# Mutating a nanobody against HicB

The target is the pilus assembly protein HicB from Mycobacterium.

Target sequence: MNRYTFRVEWCSECHEYLARCLELPFLTERAPAAQRAVALVTKAVELHLKACREEGRDAPPPLTERGYSGTFVVRTSRALHTRLAIEATEQGVSMNQWVVQQLSGRQPKNSFGELFFD

Starting nanobody, numbered sequentially rather than by an antibody scheme: QVQLVESGGGLVQPGGSLRLSCAASGFTFSDHSMTWVRQAPGKGPEWIAVIYRKGIVYRTDSTKGRFTISRDNAKNTLYLQMTSLKPEDTALYYCAKIGDGGSPDPYRGPGTQVTVSS

This is the structural model for those sequences.
Amino acid sequence: MNRYTFRVEWCSECHEYLARCLELPFLTERAPAAQRAVALVTKAVELHLKACREEGRDAPPPLTERGYSGTFVVRTSRALHTRLAIEATEQGVSMNQWVVQQLSGRQPKNSFGELFFD
Amino acid sequence: QVQLVESGGGLVQPGGSLRLSCAASGFTFSDHSMTWVRQAPGKGPEWIAVIYRKGIVYRTDSTKGRFTISRDNAKNTLYLQMTSLKPEDTALYYCAKIGDGGSPDPYRGPGTQVTVSS
């Protein structure tokens, strides 16, 4: 059990489903069925991790287990910074609250999550 | 300076065989996992096989077991034995070194063209 994050999506150029592991993005597999593509890439990842163990190398930590604090710095243009400040004032909220509200309203359109959450 | 030079490509009829070679220099070949990638015209790169330092091999399902990756550490050379070639195998084939972070390095050799045609 590797606890890695996988994506699977239709590849119009390949006319198949393409699966990839986000922590090891060069490991990709294609198949006519999405379930098969995920199974193949999962096997590729397991063999990669086996090789890492046998060779005494570390594997990348799972994206979901990297200990993100929830605090980070964003550097923007002066114009965007001014616009966000005006908007936050108009809404009667802090800059931080306003920015968080804007970021929280979006979901990736073709993510695996969209297939199961509407 | 890392250098990888592919050879052995050419024009071959369907059902034929080719053996690709990748001559490596500028790094300790035996300390690195090696991979083959191909790119067909107008398509994105497709990872097809990896050989790890201690002999674990993974080959993508897309080649249906027709390709065999191997290495000769004494000659600093990576190989790809290709059999039962099909027109869809037509592509530029190149090798890459897997770096310390576990992903292929962004720099690769110029590749060797394989063209499968009647």

Every structure and outcome here is a computational prediction, and none comes from an assay.

## CDR3 and the tyrosines of CDR2

What does p.Ile98Tyr do in CDR3, where the binder's Ile98 rests against Phe26 of the target? The predicted effect is strongly negative, so the starting nanobody remains the parent sequence, the best design so far and the base for each new one. The variant has no reliable modelled placement. One possibility is that a tyrosine ring is too bulky for the space beside Phe26.

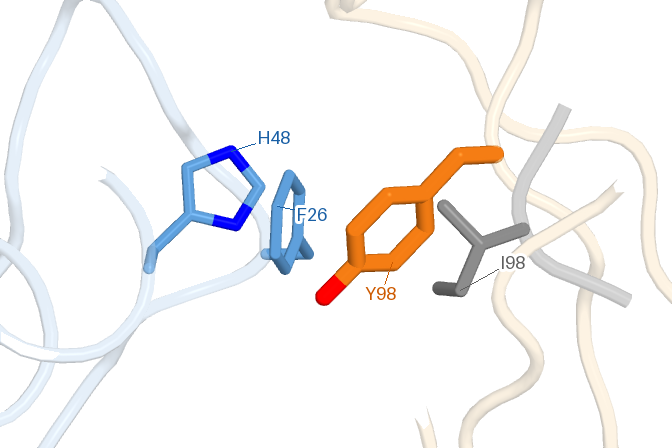
The p.Ile98Tyr mutation, with the old side chain in gray, the new one in orange, and target residues Phe26 and His48 in blue. The close-ups each come from a single predicted structure, whose polar contacts are dashed; only those that persist from model to model count as bonds in the text.

How does the pair p.Tyr58Phe and p.Ser103Val fare? The binder's Tyr58, in CDR2, hydrogen-bonds to the target's Glu29 and to the backbone of its Leu40, and lies against Glu29, Lys43, Ala44 and Leu47, while Ser103 in CDR3 only grazes target Phe26. This design underperforms badly in silico and cannot be placed with confidence. Losing the tyrosine hydroxyl is a plausible cause, though the two mutations are not tested separately.

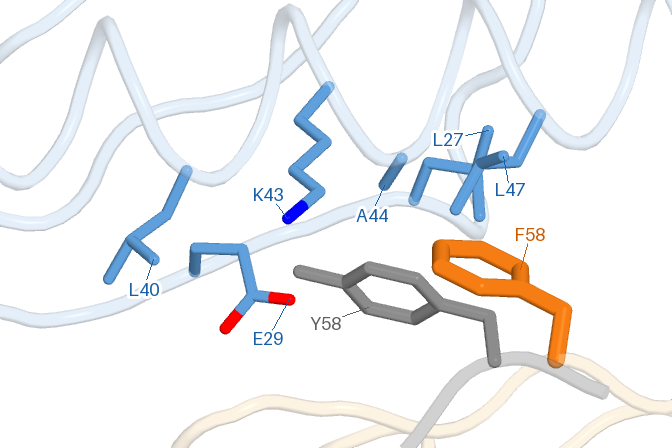
The p.Tyr58Phe mutation among target residues Leu27, Glu29, Leu40, Lys43, Ala44 and Leu47.

What about p.Tyr52Trp, at the other CDR2 tyrosine? Tyr52 forms a hydrogen bond with the target's His48 and sits against both His48 and Ala51. The predicted effect is sharply negative, and the tyrosine stays. With no dependable structure of the variant, the reason is an inference: the larger indole may not fit against this helix, and its ring nitrogen cannot sit where the hydroxyl does.

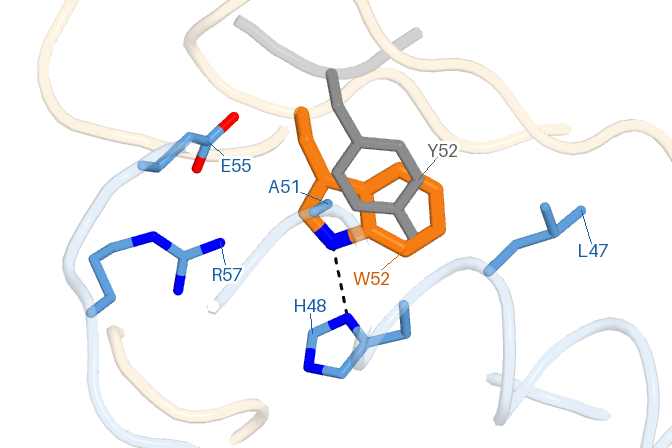
The p.Tyr52Trp mutation, shown with target residues Leu47, His48, Ala51, Glu55 and Arg57.

What if p.Tyr58Phe comes with p.Val57Leu? This alters the tyrosine bonded to target Glu29 and Leu40 along with its CDR2 neighbor, a valine in faint contact with target Leu47. The predicted effect is very negative, no trustworthy complex emerges, and neither mutation is kept. Both designs with Phe58 lack the same hydroxyl, which suggests that its hydrogen bonds matter but does not prove it.

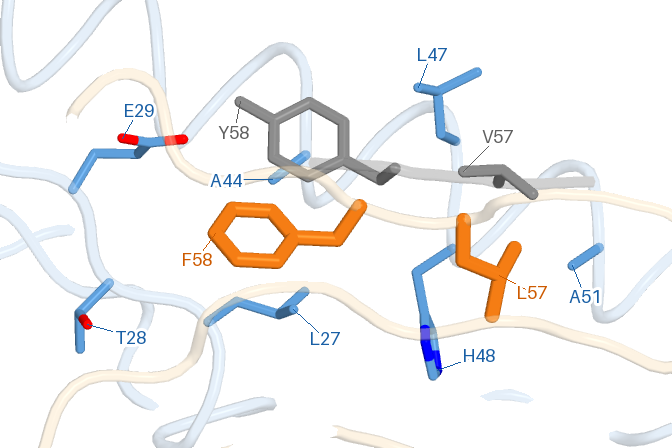
The p.Tyr58Phe and p.Val57Leu mutations laid onto the parent's pose, with target residues including Glu29, Ala44 and Leu47.

## The acidic end of the target helix

How does the interface respond to p.Lys54Gln? In CDR2, Lys54 hydrogen-bonds to the backbone of target Glu54, leans on Glu55 and bonds to that glutamate through its own backbone. The design underperforms the parent sequence by a wide margin in silico, and its position on the target is uncertain. Glutamine is shorter and neutral, so it may give up both reach and a useful attraction to two acidic residues.

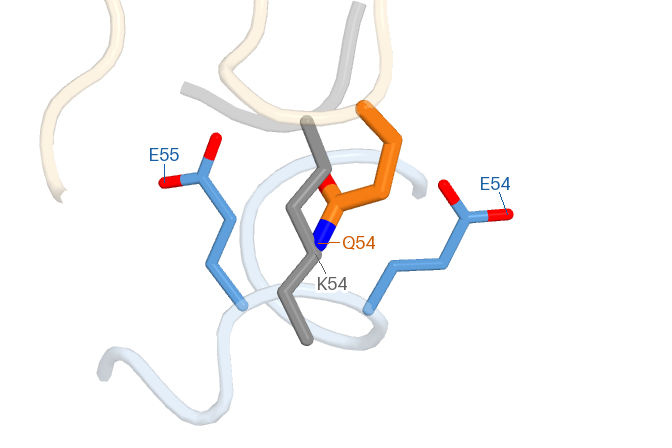
The p.Lys54Gln mutation beside the target's Glu54 and Glu55.

And p.Lys54Arg, which puts a different positive side chain in place of the lysine touching Glu54 and Glu55? Here too the predicted effect is strongly negative, with no reliable bound structure, so Lys54 remains. Charge alone is apparently not enough. Lysine's compact amino group may suit this spot in a way that arginine's broad, flat guanidinium does not.

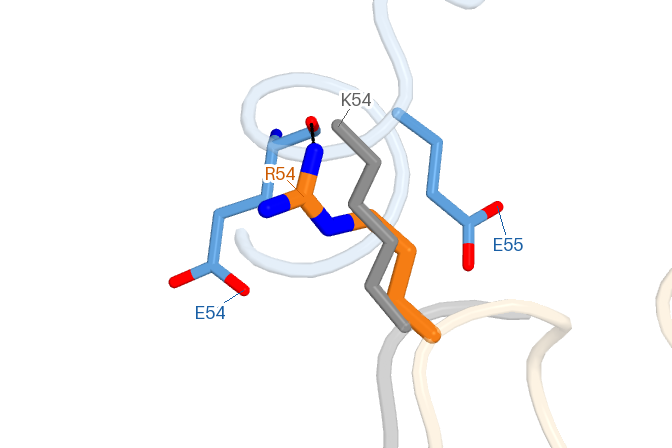
The p.Lys54Arg mutation, with target residues Glu54 and Glu55.

## Positions 56 and 59, and the tip of CDR3

What happens with p.Arg59His, at a CDR2 arginine that only brushes the target's Glu29? The predicted effect is positive, and this design becomes the parent sequence. His59 has just as little to do with Glu29, and the one new feature is that binder Lys64 comes near target Lys43, a pairing of like charges that would hardly be expected to help. The contacts do not explain the gain.

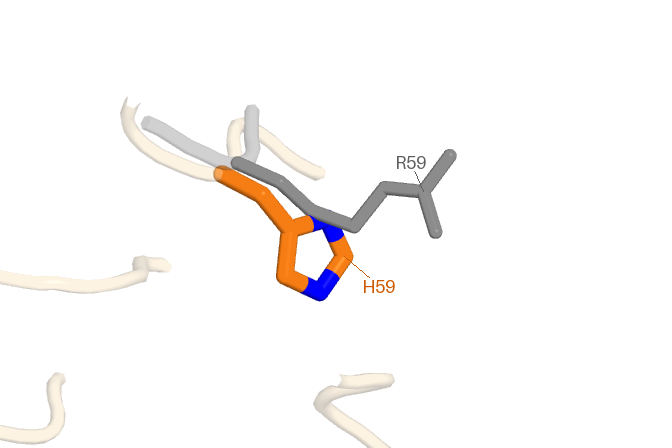
The p.Arg59His mutation, with no target residue near enough to be drawn.

What does p.Ile56Trp do to this new parent? Ile56 of CDR2 lies along the target helix, against Leu47, Lys50 and Ala51. The design underperforms in silico and is set aside. Trp56 keeps Ala51 and reaches Glu54 but loses Leu47 and Lys50, so the rigid ring seems to trade a good nonpolar fit for a position farther along the helix.

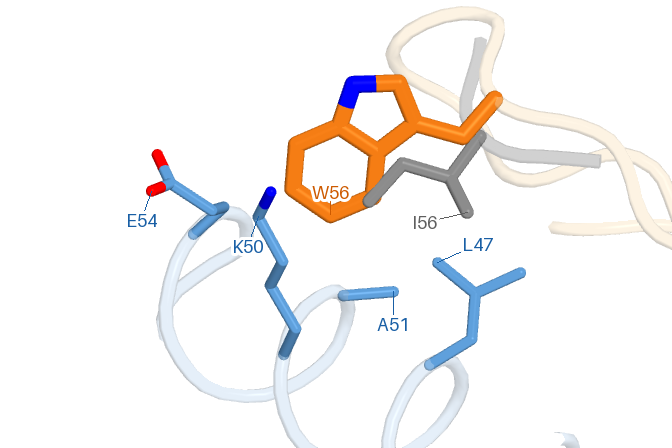
The p.Ile56Trp mutation alongside target residues Leu47, Lys50, Ala51 and Glu54.

How do p.Ile56Leu and p.Ser103Arg perform together? They replace the same isoleucine on target Leu47, Lys50 and Ala51, and the CDR3 serine that skims target Phe26. This design outperforms the parent sequence in silico, and both mutations are carried forward with His59. Leu56 holds all three helix contacts and adds Glu54, while Arg103 finds no consistent partner. Leucine branches farther from the backbone and may cover the helix better, but the gain cannot be assigned to either mutation alone.

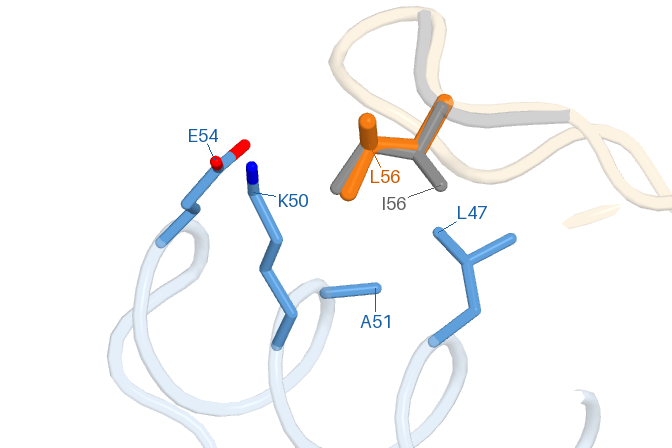
The p.Ile56Leu mutation, with Leu47, Lys50, Ala51 and Glu54 of the target.

What follows from p.His59Arg, which restores the starting residue where histidine makes only marginal contact with target Glu29? The predicted effect is strongly negative, so His59 stays. Arg59 is equally peripheral, but in CDR3, Ile98 loses its contact with target Phe26 and the Gly102 backbone gains a hydrogen bond to target His48. Histidine is now favored in two backgrounds, perhaps through an indirect influence on how the nanobody sits, since its own contacts offer no reason.

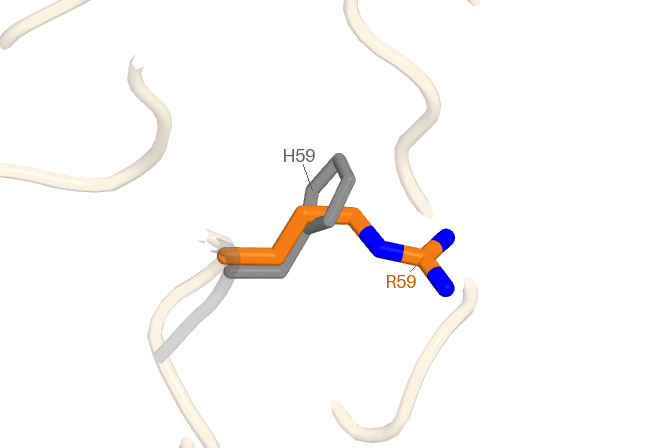
The p.His59Arg mutation, where no target residue lies close enough to appear.

What about p.Gly101Trp with p.Gly102Leu in CDR3? Gly101 lightly touches the target's Leu24 and Pro60, and Gly102 lightly touches its Leu24, Phe26 and His48. The predicted effect is roughly neutral, and the parent sequence is unchanged. Trp101 settles against Leu24 and His48 and Leu102 against Pro60, while the binder's Pro104 comes away from Phe26. The new nonpolar contacts may simply offset the lost one.

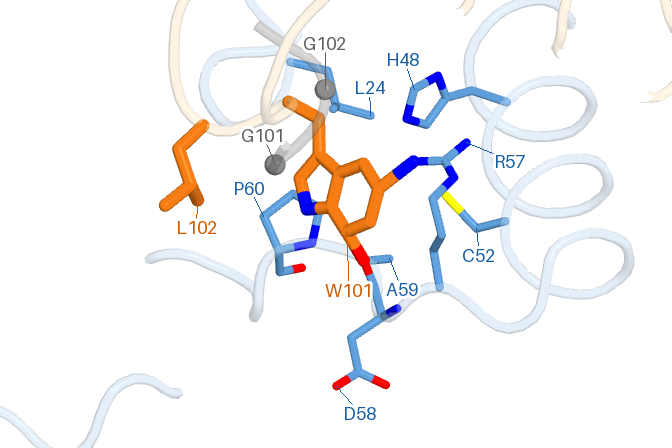
The p.Gly101Trp and p.Gly102Leu mutations, with target residues including Leu24, His48 and Pro60.

## CDR2 along the helix face

How does p.Leu56Gln fare, given that Leu56 covers target Leu47, Lys50, Ala51 and Glu54? It underperforms heavily in silico. Gln56 makes a hydrogen bond to Glu54 but retains none of the leucine's packing. A polar bond that must compete with water is probably poor compensation for covering a nonpolar patch.

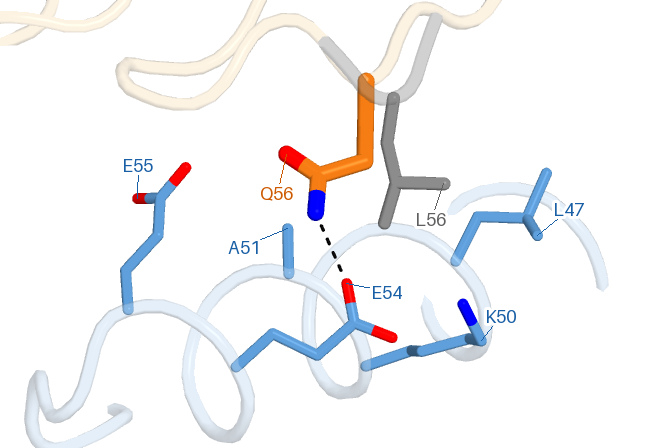
The p.Leu56Gln mutation near target residues Leu47, Lys50, Ala51, Glu54 and Glu55.

What does p.Tyr52Phe do to the ring that rests on target His48 and Ala51 and hydrogen-bonds to His48? The predicted effect is very negative, and the complex can no longer be modelled with confidence. Only the hydroxyl is removed, so its bond to His48 is likely important. That reading also fits the tryptophan design, which lacks the same group.

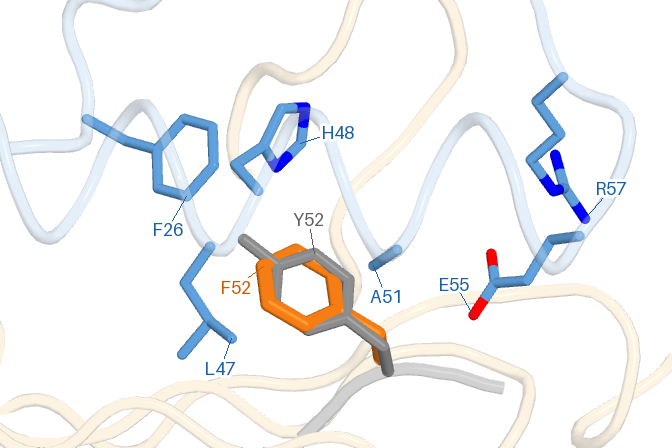
The p.Tyr52Phe mutation, with target residues including Phe26, His48 and Ala51.

What comes of combining p.Tyr52Met and p.Arg53Ser? Next to the tyrosine on His48 and Ala51, the binder's Arg53 forms a salt bridge and a backbone hydrogen bond with target Glu55, and lies against both Glu55 and the like-charged Arg57. In silico, the design falls far short of the parent sequence and has no dependable placement. Losing the hydroxyl, the ring or the salt bridge could each contribute, so the cost of changing Arg53 alone is unknown.

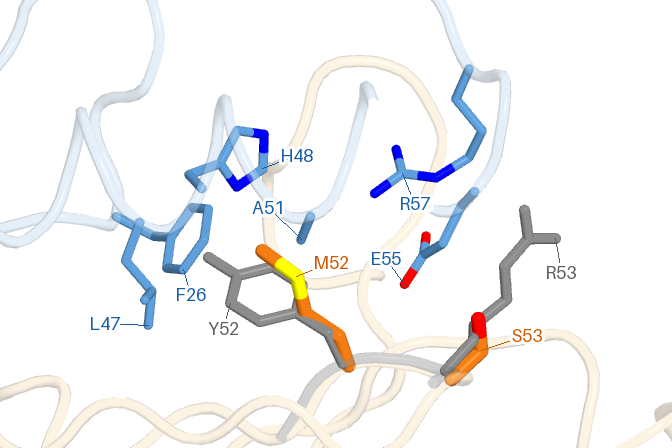
The p.Tyr52Met and p.Arg53Ser mutations laid onto the parent's pose, with target residues including His48, Ala51, Glu55 and Arg57.

How about p.Lys54Ser with p.Leu56Thr? In the parent sequence, Lys54 bonds to the backbone of target Glu54 and rests on Glu54 and Glu55, while Leu56 spans target Leu47, Lys50, Ala51 and Glu54. The predicted effect is sharply negative. Ser54 scarcely reaches Glu55, Thr56 only grazes Leu47, and the binder's Tyr58 no longer packs against target Glu29 and Lys43. Both replacements look too short to meet the helix, though their shares of the loss cannot be separated.

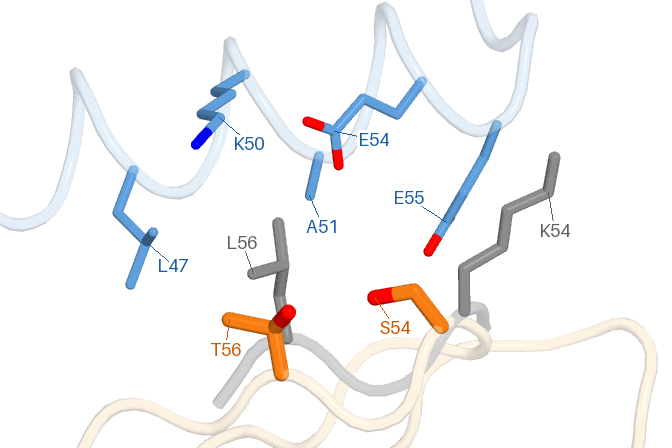
The p.Leu56Thr and p.Lys54Ser mutations beside target residues Leu47, Lys50, Ala51, Glu54 and Glu55.

What does p.Leu56Asp bring to the leucine's site on target Leu47, Lys50, Ala51 and Glu54? The design underperforms by a large margin in silico. Asp56 loses the packing and puts a negative charge near Glu54. The binder's Arg53 also loses its salt bridge with Glu55 and moves away from Arg57, while new hydrogen bonds link binder Ser33 to target Glu55 and the binder's Gly102 backbone to target His48. Charge repulsion probably adds to the cost of uncovering the nonpolar patch.

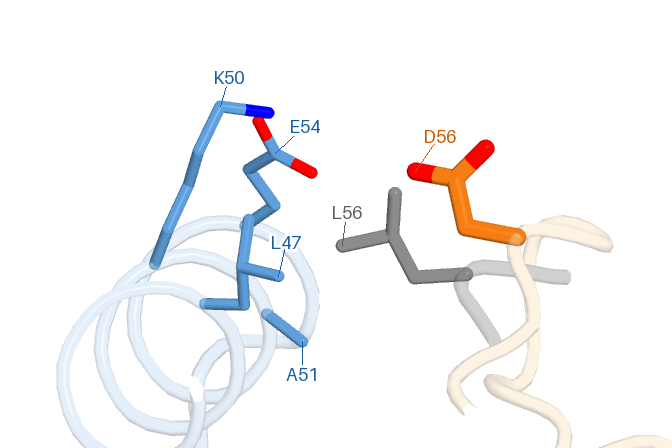
The p.Leu56Asp mutation among target residues Leu47, Lys50, Ala51 and Glu54.

## The whole interface

The best design carries p.Ile56Leu, p.Arg59His and p.Ser103Arg. It far outperforms the starting nanobody in silico, and its interface is predicted with moderate confidence.

Final sequence: QVQLVESGGGLVQPGGSLRLSCAASGFTFSDHSMTWVRQAPGKGPEWIAVIYRKGLVYHTDSTKGRFTISRDNAKNTLYLQMTSLKPEDTALYYCAKIGDGGRPDPYRGPGTQVTVSS

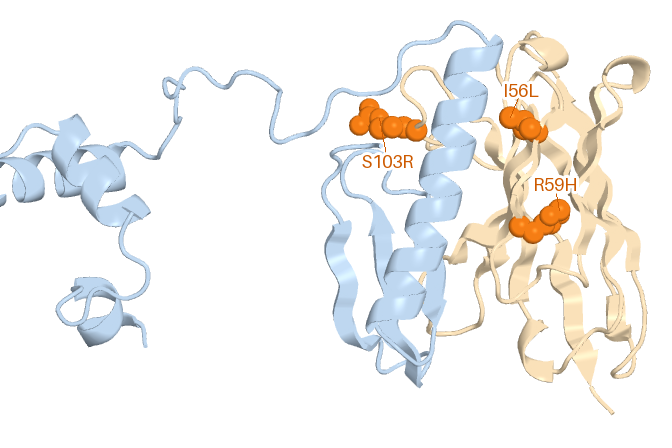
The final complex, with the target in pale blue, the binder in pale orange, and the side chains that differ from the start as orange spheres.

The predictions favor a binder whose CDR2 closely matches the target helix. That means tyrosines at 52 and 58, with rings for packing and hydroxyls for target His48 and Glu29 respectively, although the evidence for the hydroxyl is cleaner at 52. It means lysine at 54, beside Arg53, facing the target's Glu54 and Glu55. Position 56 does best with a medium-sized aliphatic side chain, and histidine is preferred to arginine at 59 for reasons the contacts do not reveal.

In CDR3, Ile98 and Pro104 cover target Phe26, while Arg103 has no demonstrated role of its own. The binder's framework adds contacts that no mutation tests, including Trp47 on the patch around target Phe26 and Leu27, and salt bridges from Glu46 to target Arg30 and from Asp61 to target Arg36.

The predictions argue against replacing either CDR2 tyrosine, exchanging Lys54 even for arginine, putting tyrosine at 98, or giving position 56 a polar, acidic or very bulky side chain. Added bulk at 101 and 102 makes new contacts but brings no predicted gain.